The binder covered a stretch of β-sheet on a PaaI family thioesterase from Pseudomonadota, along with the loops at its rim. This surface mixes hydrophobic and polar side chains, with several lysines around its edge. The starting design was a 63-residue minibinder that laid four strands across it. All structures and binding effects described here were computed, and none of the binders was made or assayed.

Target sequence: MEYRAPDLTEQENFFGIEVPFMRLIGLRPCRIGSDECVTFLPIRHDLINSQGNMHGGTLLSVLDFTMSAAARSHEPYCFSVATINLNTQFLEYARKDITIVGKCIKRGKSISFCEGAVKTEGGRIIATATGVFKLFALPKSGV

Starting binder, the initial lead: MTRNVYYFDDYPDDDDEKLTKVEVFTDRDGDDVTTTAIASYEDKDGNITTETFELTQNLREHQ

Folding the sequences together gives this model.
């Protein structure tokens, strides 16, 4: 059996951080910047219920990551983020690969207010969300 | 309308103000969901300031 240790780059580290749970479920970082973050999740058997629908908890998890990444998208490597509130509306079942879009609507002194959406192929909206996130400035790097 | 309140212990901030409370209000009117968040900060003298955030999402129009 051949094993290869992951060759992790900033692009493979979920926009500059290691997130083991996102790696476990197979979330793929796509882009970050300009108050937006986009991620992609291929559907897998391990992510679905007995009816073939993606589990609501998986949808919440990828919304949480993608929106929190949007919150730090202005300086992705300069902040850590803690979720204060995530409010989600589940509109449709997800039976195919999904794209998740997070948008930072407004930044305050130390919190950010974000919008999120889960889309399937063809642009159908699976879920919408709002989120409130606390940003923590990271120490200056290199020390 | 629902109201959720989150209280915070001392989170460090660089400007001598700390976040002490976030209130989140969610209200649905038909297909419109409005979310309002109010963040409260306290400085070292005990003065309170707030910030307000708001978004309305229409569940049928898909953003």
């Amino acid at each position: 059996m051949e094993y290869r240790a992951p060759d992790l780059t900033e692009q493979e580290n979920f926009f500059g951080i290691e997130v083991p749970f996102m790696r476990l479920i197979g979330l793929r970082p796509c882009r970050i910047g300009s108050d937006e973050c986009v991620t992609f999740l291929p559907i897998r058997h391990d992510l679905i219920n007995s009816q073939g629908n993606m589990h609501g908890g998986t949808l919440l998890s990828v919304l949480d990551f993608t929106m929190s990444a949007a919150a730090r998208s202005h300086e992705p490597y300069c902040f850590s983020v803690a979720t204060i509130n995530l409010n989600t509306q589940f509109l449709e079942y997800a039976r195919k690969d999904i794209t998740i879009v997070g948008k930072c609507i407004k930044r305050g002194k130390s919190i950010s207010f974000c919008e999120g959406a889960v889309k399937t192929e063809g642009g159908r909206i699976i879920a919408t969300a709002t989120g409130v996130f606390k940003l923590f400035a990271l120490p200056k790097s290199g020390v | 309308m629902t109201r959720n309140v989150y209280y915070f212990d001392d989170y460090p901030d660089d400007d001598d103000e700390k976040l002490t409370k976030v209130e989140v209000f969610t209200d649905r009117d038909g297909d419109d969901v409005t979310t309002t968040a109010i963040a409260s900060y306290e400085d070292k003298d005990g003065n309170i300031t707030t910030e307000t955030f708001e978004l309305t999402q229409n569940l049928r129009e898909h953003q």

Step 1 was L55S, on the binder's fourth strand, where Leu55 rested against target Phe113 and Glu115. Predicted affinity was essentially unchanged, and the edit was not kept. Serine still touched both residues and added a hydrogen bond to Glu115, which may have offset the smaller hydrophobic surface.

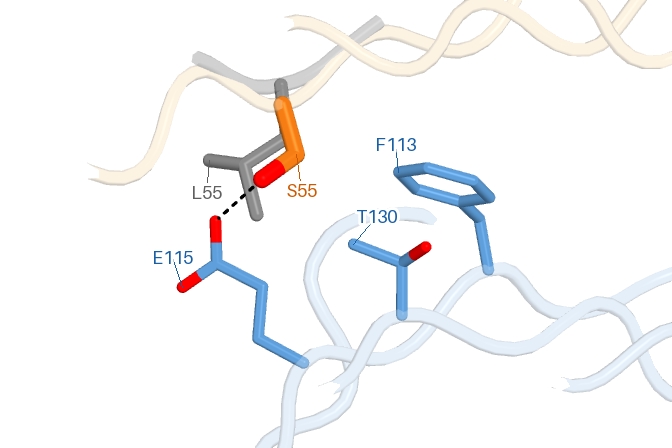
L55S, with the old side chain in gray, the new one in orange, and target Phe113, Glu115 and Thr130 in blue. Dashes in these pictures mark polar contacts in a single prediction; a bond that most other predictions lack is treated as absent in the text.

Step 2 paired E17Q with E51R. Binder Glu17, in a loop, formed a salt bridge with target Lys109, while Glu51, on the fourth strand, lay against target Gly108 and Lys109 and hydrogen-bonded to the lysine's backbone. The pair was predicted to weaken binding and was dropped. Gln17 made only a hydrogen bond to Lys109, and Arg51 lost the backbone bond and brought positive charge near target Lys106. Acidic residues probably suit this basic edge better, though neither edit was tried alone.

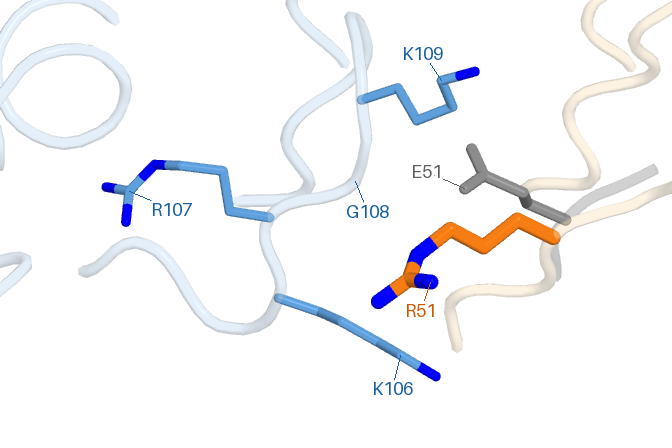
E51R beside target Lys106, Arg107, Gly108 and Lys109.

Step 3 made T49S and F53Y on the fourth strand. Binder Thr49 hydrogen-bonded to target Lys109, and Phe53 sat among target Lys106, Gly108, Ile111 and Phe113. Predicted affinity fell, so the current lead stayed. Both new residues preserved those contacts, and Tyr53 added a hydrogen bond to the Gly108 backbone. However, binder Thr52 lost its backbone bond to Lys106, and binder Asp13 its salt bridge with target Lys134. Accommodating the hydroxyl may have shifted the strand.

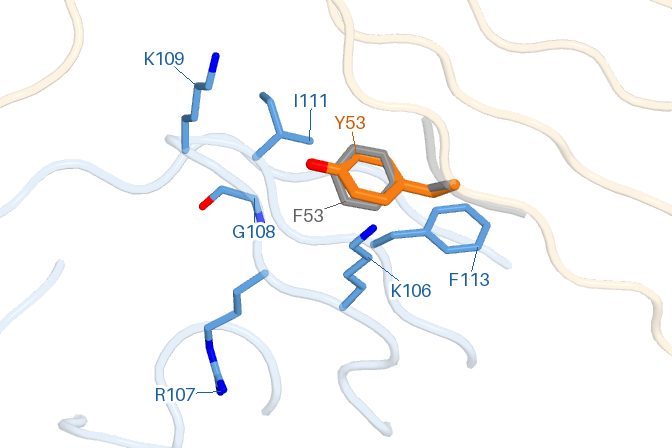
F53Y among target Lys106, Gly108, Ile111 and Phe113.

In step 4, F53V alone replaced the binder ring that lay in this pocket, between target Lys106 and Phe113. Predicted affinity was far lower, and the edit was discarded. The binder could no longer be placed reliably on the target, so its contacts could not be read. A short, branched valine presumably left much of the pocket empty.

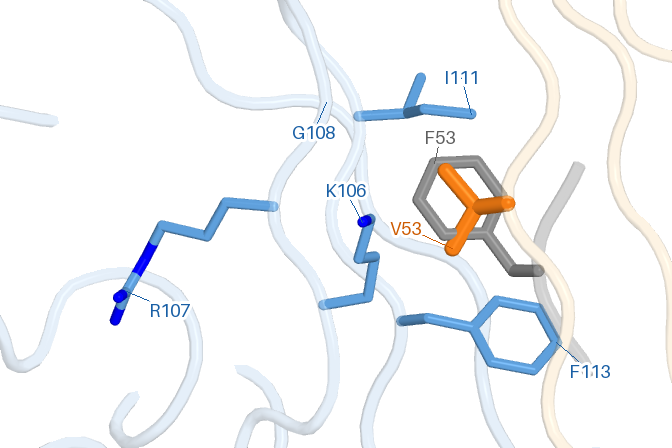
F53V with target Lys106, Gly108, Ile111 and Phe113.

Step 5 exchanged two binder residues through F53L and L55F. Both originals touched target Phe113, with Phe53 in the pocket and Leu55 beside target Glu115. The swap was predicted to impair binding severely and was rejected. Leu53 reached the same pocket residues and Phe55 extended to target Ile105, but binder Thr35 lost its packing against target Thr130, binder Ala37 left Phe113, and the backbone bond to target Lys106 disappeared. Moving the bulk along the strand may have kept the two sheets from settling together.

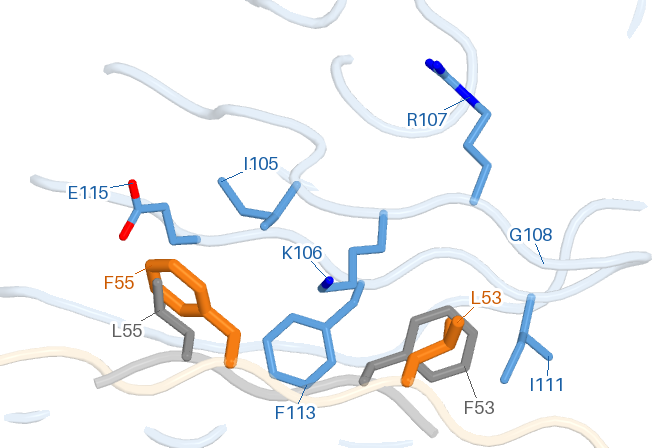
F53L and L55F near target Ile105, Lys106, Ile111, Phe113 and Glu115.

Step 6 combined T52V and H62P. Binder Thr52 made the backbone hydrogen bond to target Lys106, and His62, in the C-terminal loop, touched target Ile125. Together the edits were predicted to improve binding, and both entered the current lead. Val52 retained the backbone bond, while Pro62 contacted target Leu91 as well as Ile125. Proline may have steadied the tail on this hydrophobic patch, and valine favors strands, but their contributions could not be separated.

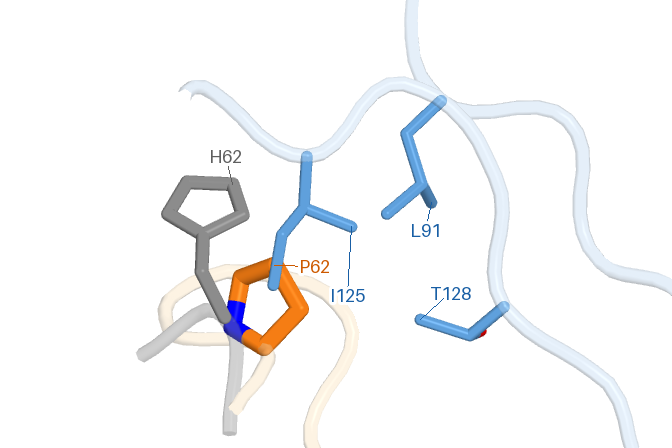
H62P beside target Leu91, Ile125 and Thr128.

Step 7 introduced Y6D and D10M. On the binder's first strand, Tyr6 lay over target Ile84 and Asn85 and hydrogen-bonded to the latter; the loop residue Asp10 had no lasting contact. Predicted affinity fell sharply, and neither edit was retained. Asp6 made no stable contact, whereas Met10 reached target Phe136. The backbone bond to target Lys106 was also lost. Uncovering Ile84 probably cost more than the methionine could return.

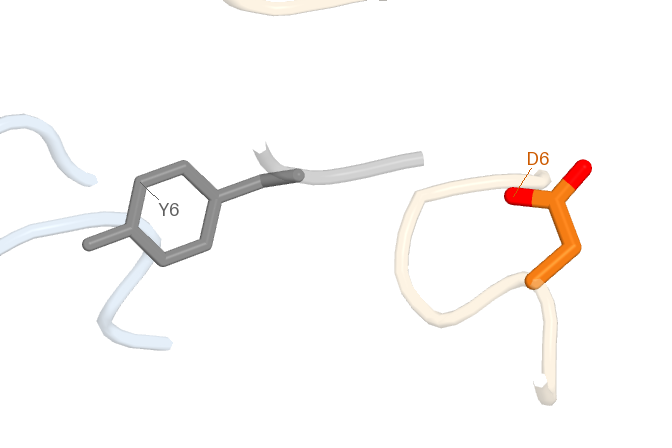
Y6D, with the old binder overlaid on the new pose and no target residue near enough to draw.

Step 8 was Q57L, on the fourth strand, where binder Gln57 hydrogen-bonded to the backbone of target Ala129. This edit was predicted to diminish binding and was set aside. Leu57 leaned on target Thr130 instead. Its side chain cannot form hydrogen bonds, and the new packing seems to have been a poor substitute for the polar link.

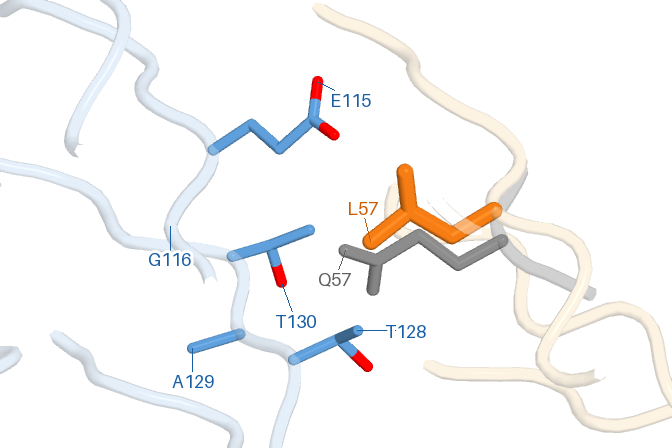
Q57L near target Glu115, Thr128, Ala129 and Thr130.

Step 9 brought together Y6H and L55F. Binder Tyr6 covered target Ile84 and Asn85, and Leu55 touched target Phe113, Glu115 and Thr130. Predicted affinity was lower than that of the current lead, which stayed. His6 kept the Ile84 contact and the hydrogen bond to Asn85 but no longer lay against Asn85. Phe55 again reached target Ile105, and the backbone bond to target Lys106 again vanished. Either the smaller ring at 6 or the added bulk at 55 could have been responsible.

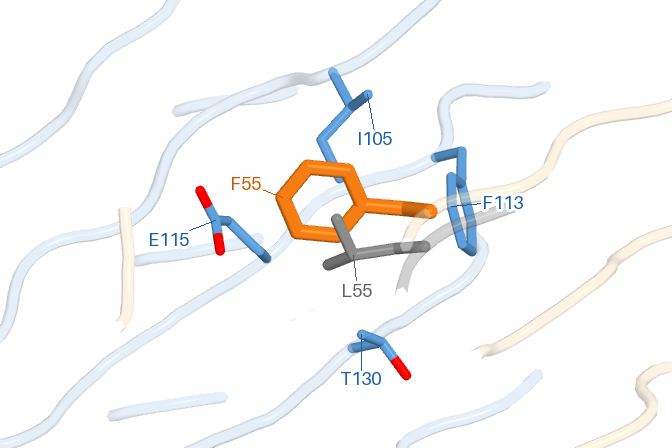
L55F with target Ile105, Phe113, Glu115 and Thr130.

In step 10, L19R changed a leucine on the binder's second strand that rested on target Ile111 and Lys134. The edit was predicted to weaken binding and was not adopted. Arg19 found no consistent partner, and binder Tyr41 and Thr49 lost hydrogen bonds to target Ser110 and Lys109, respectively. A positive side chain was probably ill suited to a spot between an isoleucine and a lysine.

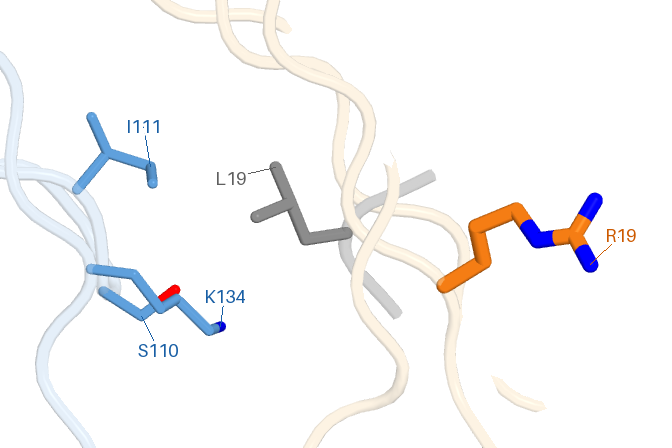
L19R beside target Ser110, Ile111 and Lys134.

Step 11, D13S, altered a binder loop aspartate that had paired with target Lys134 at the start but had no persistent contact in the current lead. Predicted affinity held about level, and Asp13 was left in place. Serine did not engage the target either, suggesting that this position contributed little by then.

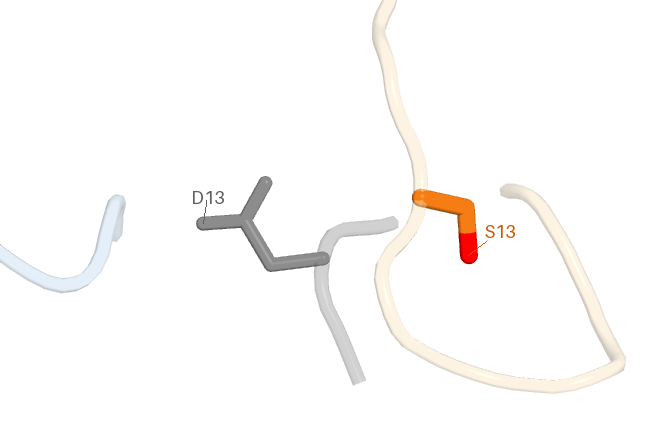
D13S, with the old binder superposed on the new pose and no target residue within drawing range.

Step 12 made D16G in the same binder loop, where Asp16 likewise had no regular partner on the target. Predicted affinity rose, and the edit joined T52V and H62P in the current lead. Gly16 made no stable contact itself, but binder Phe8 now touched target Lys134 and binder Asp10 formed a salt bridge with it, while binder Thr49 lost its bond to target Lys109. The effect was presumably indirect, with glycine allowing a loop shape that brought its neighbors toward Lys134.

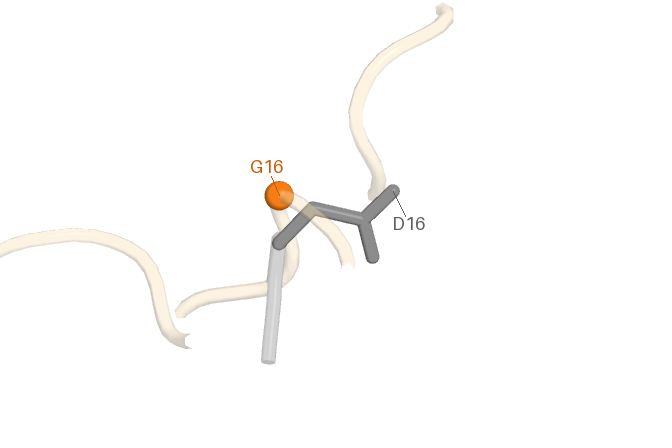
D16G, with no target residue close enough to show.

Step 13 joined T20V to Q57L. Binder Thr20, on the second strand, had no settled contact, and Gln57 held the backbone of target Ala129. The combination was predicted to impair binding and was dropped. Val20 remained unengaged, and Leu57 traded the hydrogen bond for contact with target Glu115 and Thr130. Given the similar result for Q57L alone, losing that bond was the likelier cause.

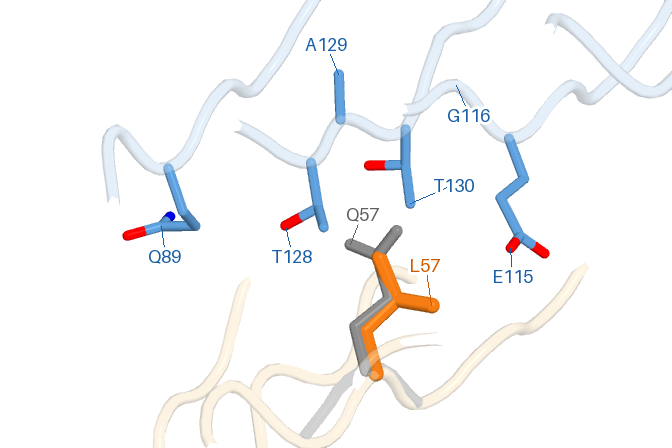
Q57L among target Gln89, Glu115, Ala129 and Thr130.

Step 14 applied E51D and F53L. Binder Glu51 touched target Gly108 and bonded to the backbone of target Lys109, while Phe53 filled the adjacent pocket. Predicted affinity was much lower, leaving the current lead in place. Asp51 only grazed the target loop and lost the hydrogen bond. Leu53 kept target Lys106 and Phe113 but missed Gly108 and Ile111. Both side chains appeared too short, although their separate costs remained unknown.

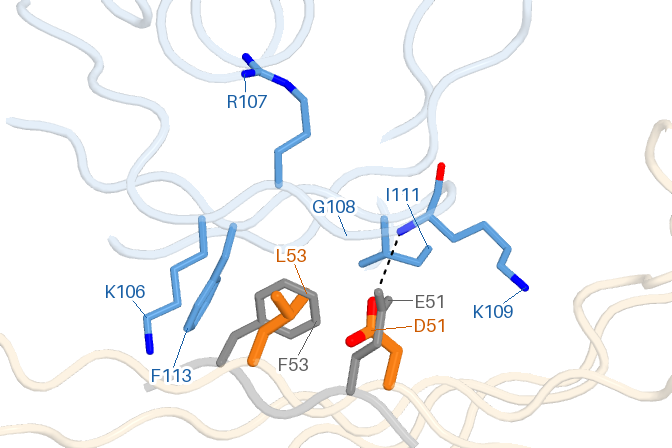
F53L and E51D with target Lys106, Gly108, Lys109, Ile111 and Phe113.

Step 15 consisted of E17L and L19D. Binder Glu17 lay against target Lys109 in a salt bridge, and Leu19 covered target Ile111 and Lys134. These edits were predicted to diminish binding greatly and were discarded. Leu17 still touched Lys109 but could not pair with its charge, and Asp19 had no lasting contact despite the nearby Lys134. Since arginine had also disengaged there, position 19 probably needed a hydrophobic side chain more than either charge.

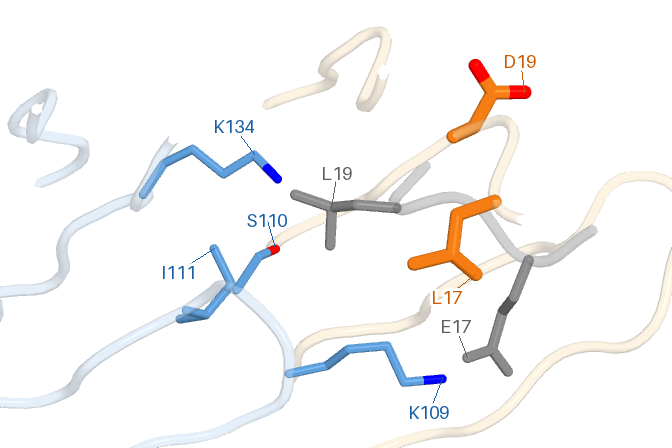
L19D and E17L near target Lys109, Ser110, Ile111 and Lys134.

In step 16, L55Y replaced the binder leucine lying on target Phe113 and Glu115. Predicted affinity fell steeply, and leucine was retained. Tyr55 reached target Ile105 and hydrogen-bonded to Glu115, yet binder Leu19, Thr35 and Ala37 lost their packing against target Ile111, Thr130 and Phe113, respectively. A large ring here may have propped the sheets apart, which would also fit the tolerated serine and both designs carrying Phe55.

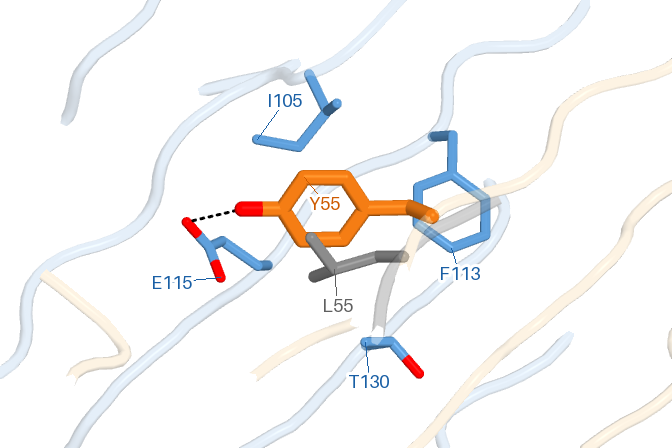
L55Y beside target Ile105, Phe113, Glu115 and Thr130.

Step 17 edited the binder's tail with L59K and Q63I. Leu59 sat on target Gln89 and Leu91, whereas Gln63 only brushed target Ala117 and Ile125. The pair was predicted to weaken binding and was not carried forward. Ile63 spread across target Val101, Lys103, Glu115, Gly116 and Ala117 and made a backbone bond to target Lys119. Meanwhile Lys59 lost Gln89, and binder Pro62 left Leu91. Disturbing the patch around Leu91 may have outweighed the new contacts, but the contacts alone did not explain the result.

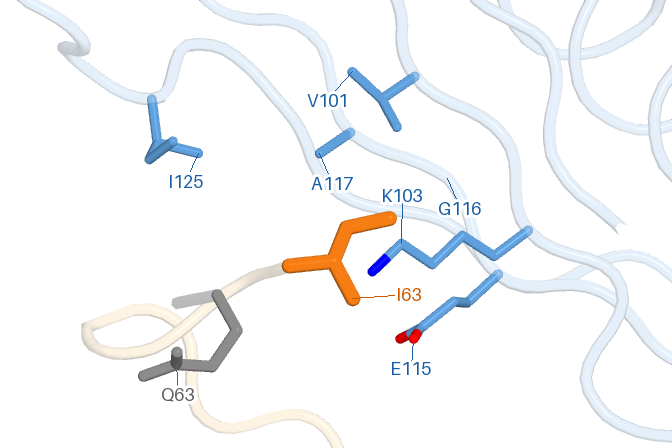
Q63I among target Val101, Lys103, Glu115, Gly116, Ala117 and Ile125.

Step 18 combined A39Y and F53T. Binder Ala39, on the third strand, made glancing contact with target Ile111, which also bordered the pocket holding binder Phe53. Predicted affinity was far lower, and both edits were rejected. No dependable arrangement of the complex emerged. Losing the ring at 53 could have sufficed, as with valine, though tyrosine at 39 may also have crowded the interface.

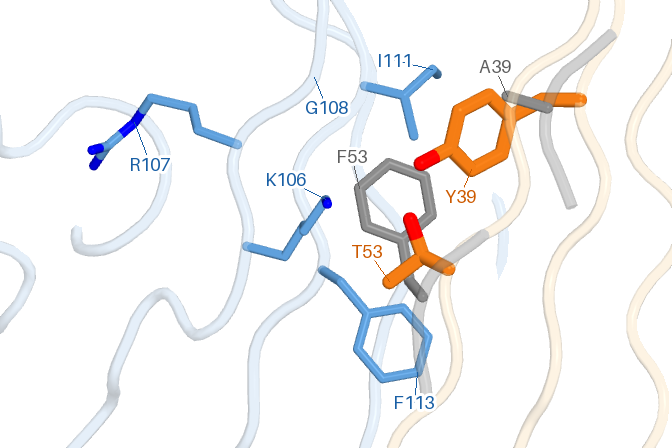
F53T and A39Y with target Lys106, Gly108, Ile111 and Phe113.

Step 19 made F53Y by itself, at the binder ring enclosed by target Lys106, Gly108, Ile111 and Phe113. It was predicted to impair binding, so phenylalanine stayed. Tyr53 kept those neighbors and added a hydrogen bond to the Ile111 backbone, so lost contacts did not account for the outcome. Stripping water from the hydroxyl may have cost more than the bond repaid, consistent with step 3.

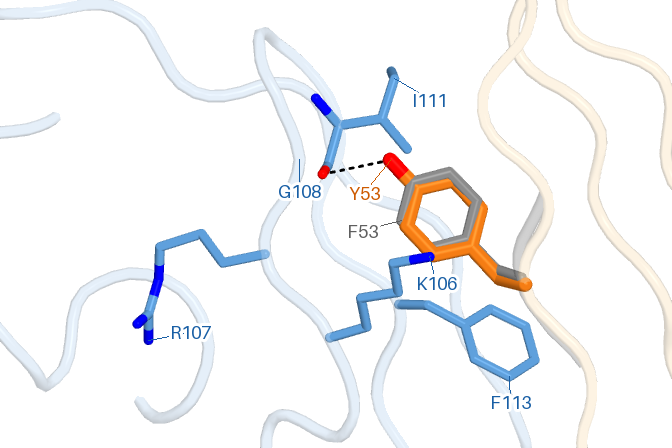
F53Y beside target Lys106, Gly108, Ile111 and Phe113.

The best design overall was the lead from step 12, carrying D16G, T52V and H62P. Its predicted affinity was far higher than that of the starting binder, and its interface was modelled with confidence.

Final binder: MTRNVYYFDDYPDDDGEKLTKVEVFTDRDGDDVTTTAIASYEDKDGNITTEVFELTQNLREPQ

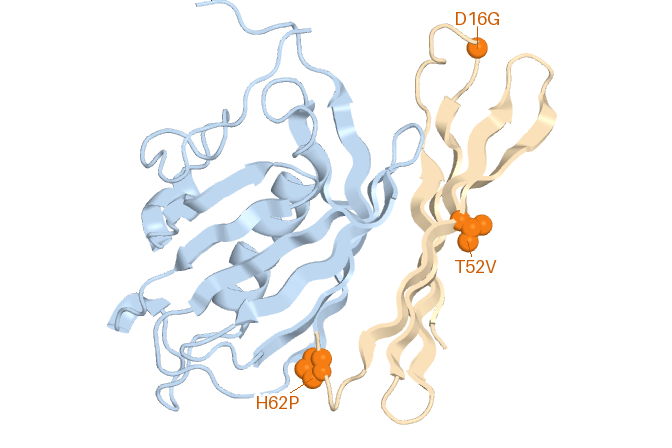
The final complex, with the target in pale blue, the binder in pale orange, and side chains that differ from the start as orange spheres.

On this target, the predictions favored phenylalanine at binder position 53, filling the pocket formed by target Lys106, Gly108, Ile111 and Phe113. Around it they favored a hydrophobic residue at 19 against target Ile111, a modest side chain such as leucine or serine at 55, and a hydrogen-bonding glutamine at 57 for the backbone of target Ala129. Glycine at 16 seemed to help indirectly, by letting nearby binder residues engage target Lys134. Paired edits gave less certain support to tyrosine at 6 over target Ile84 and Asn85, glutamates at 17 and 51 facing target Lys109, valine at 52, and leucine at 59 with proline at 62 around target Leu91.

The predictions disfavored smaller or hydroxyl-bearing residues at binder position 53, aromatic rings at 55, charge at 19 and leucine at 57, and probably also positive charge facing the target's lysine-rich edge. Added contacts tended not to raise predicted affinity when they came at the expense of close packing between the sheets or of hydrogen bonds to the target's backbone.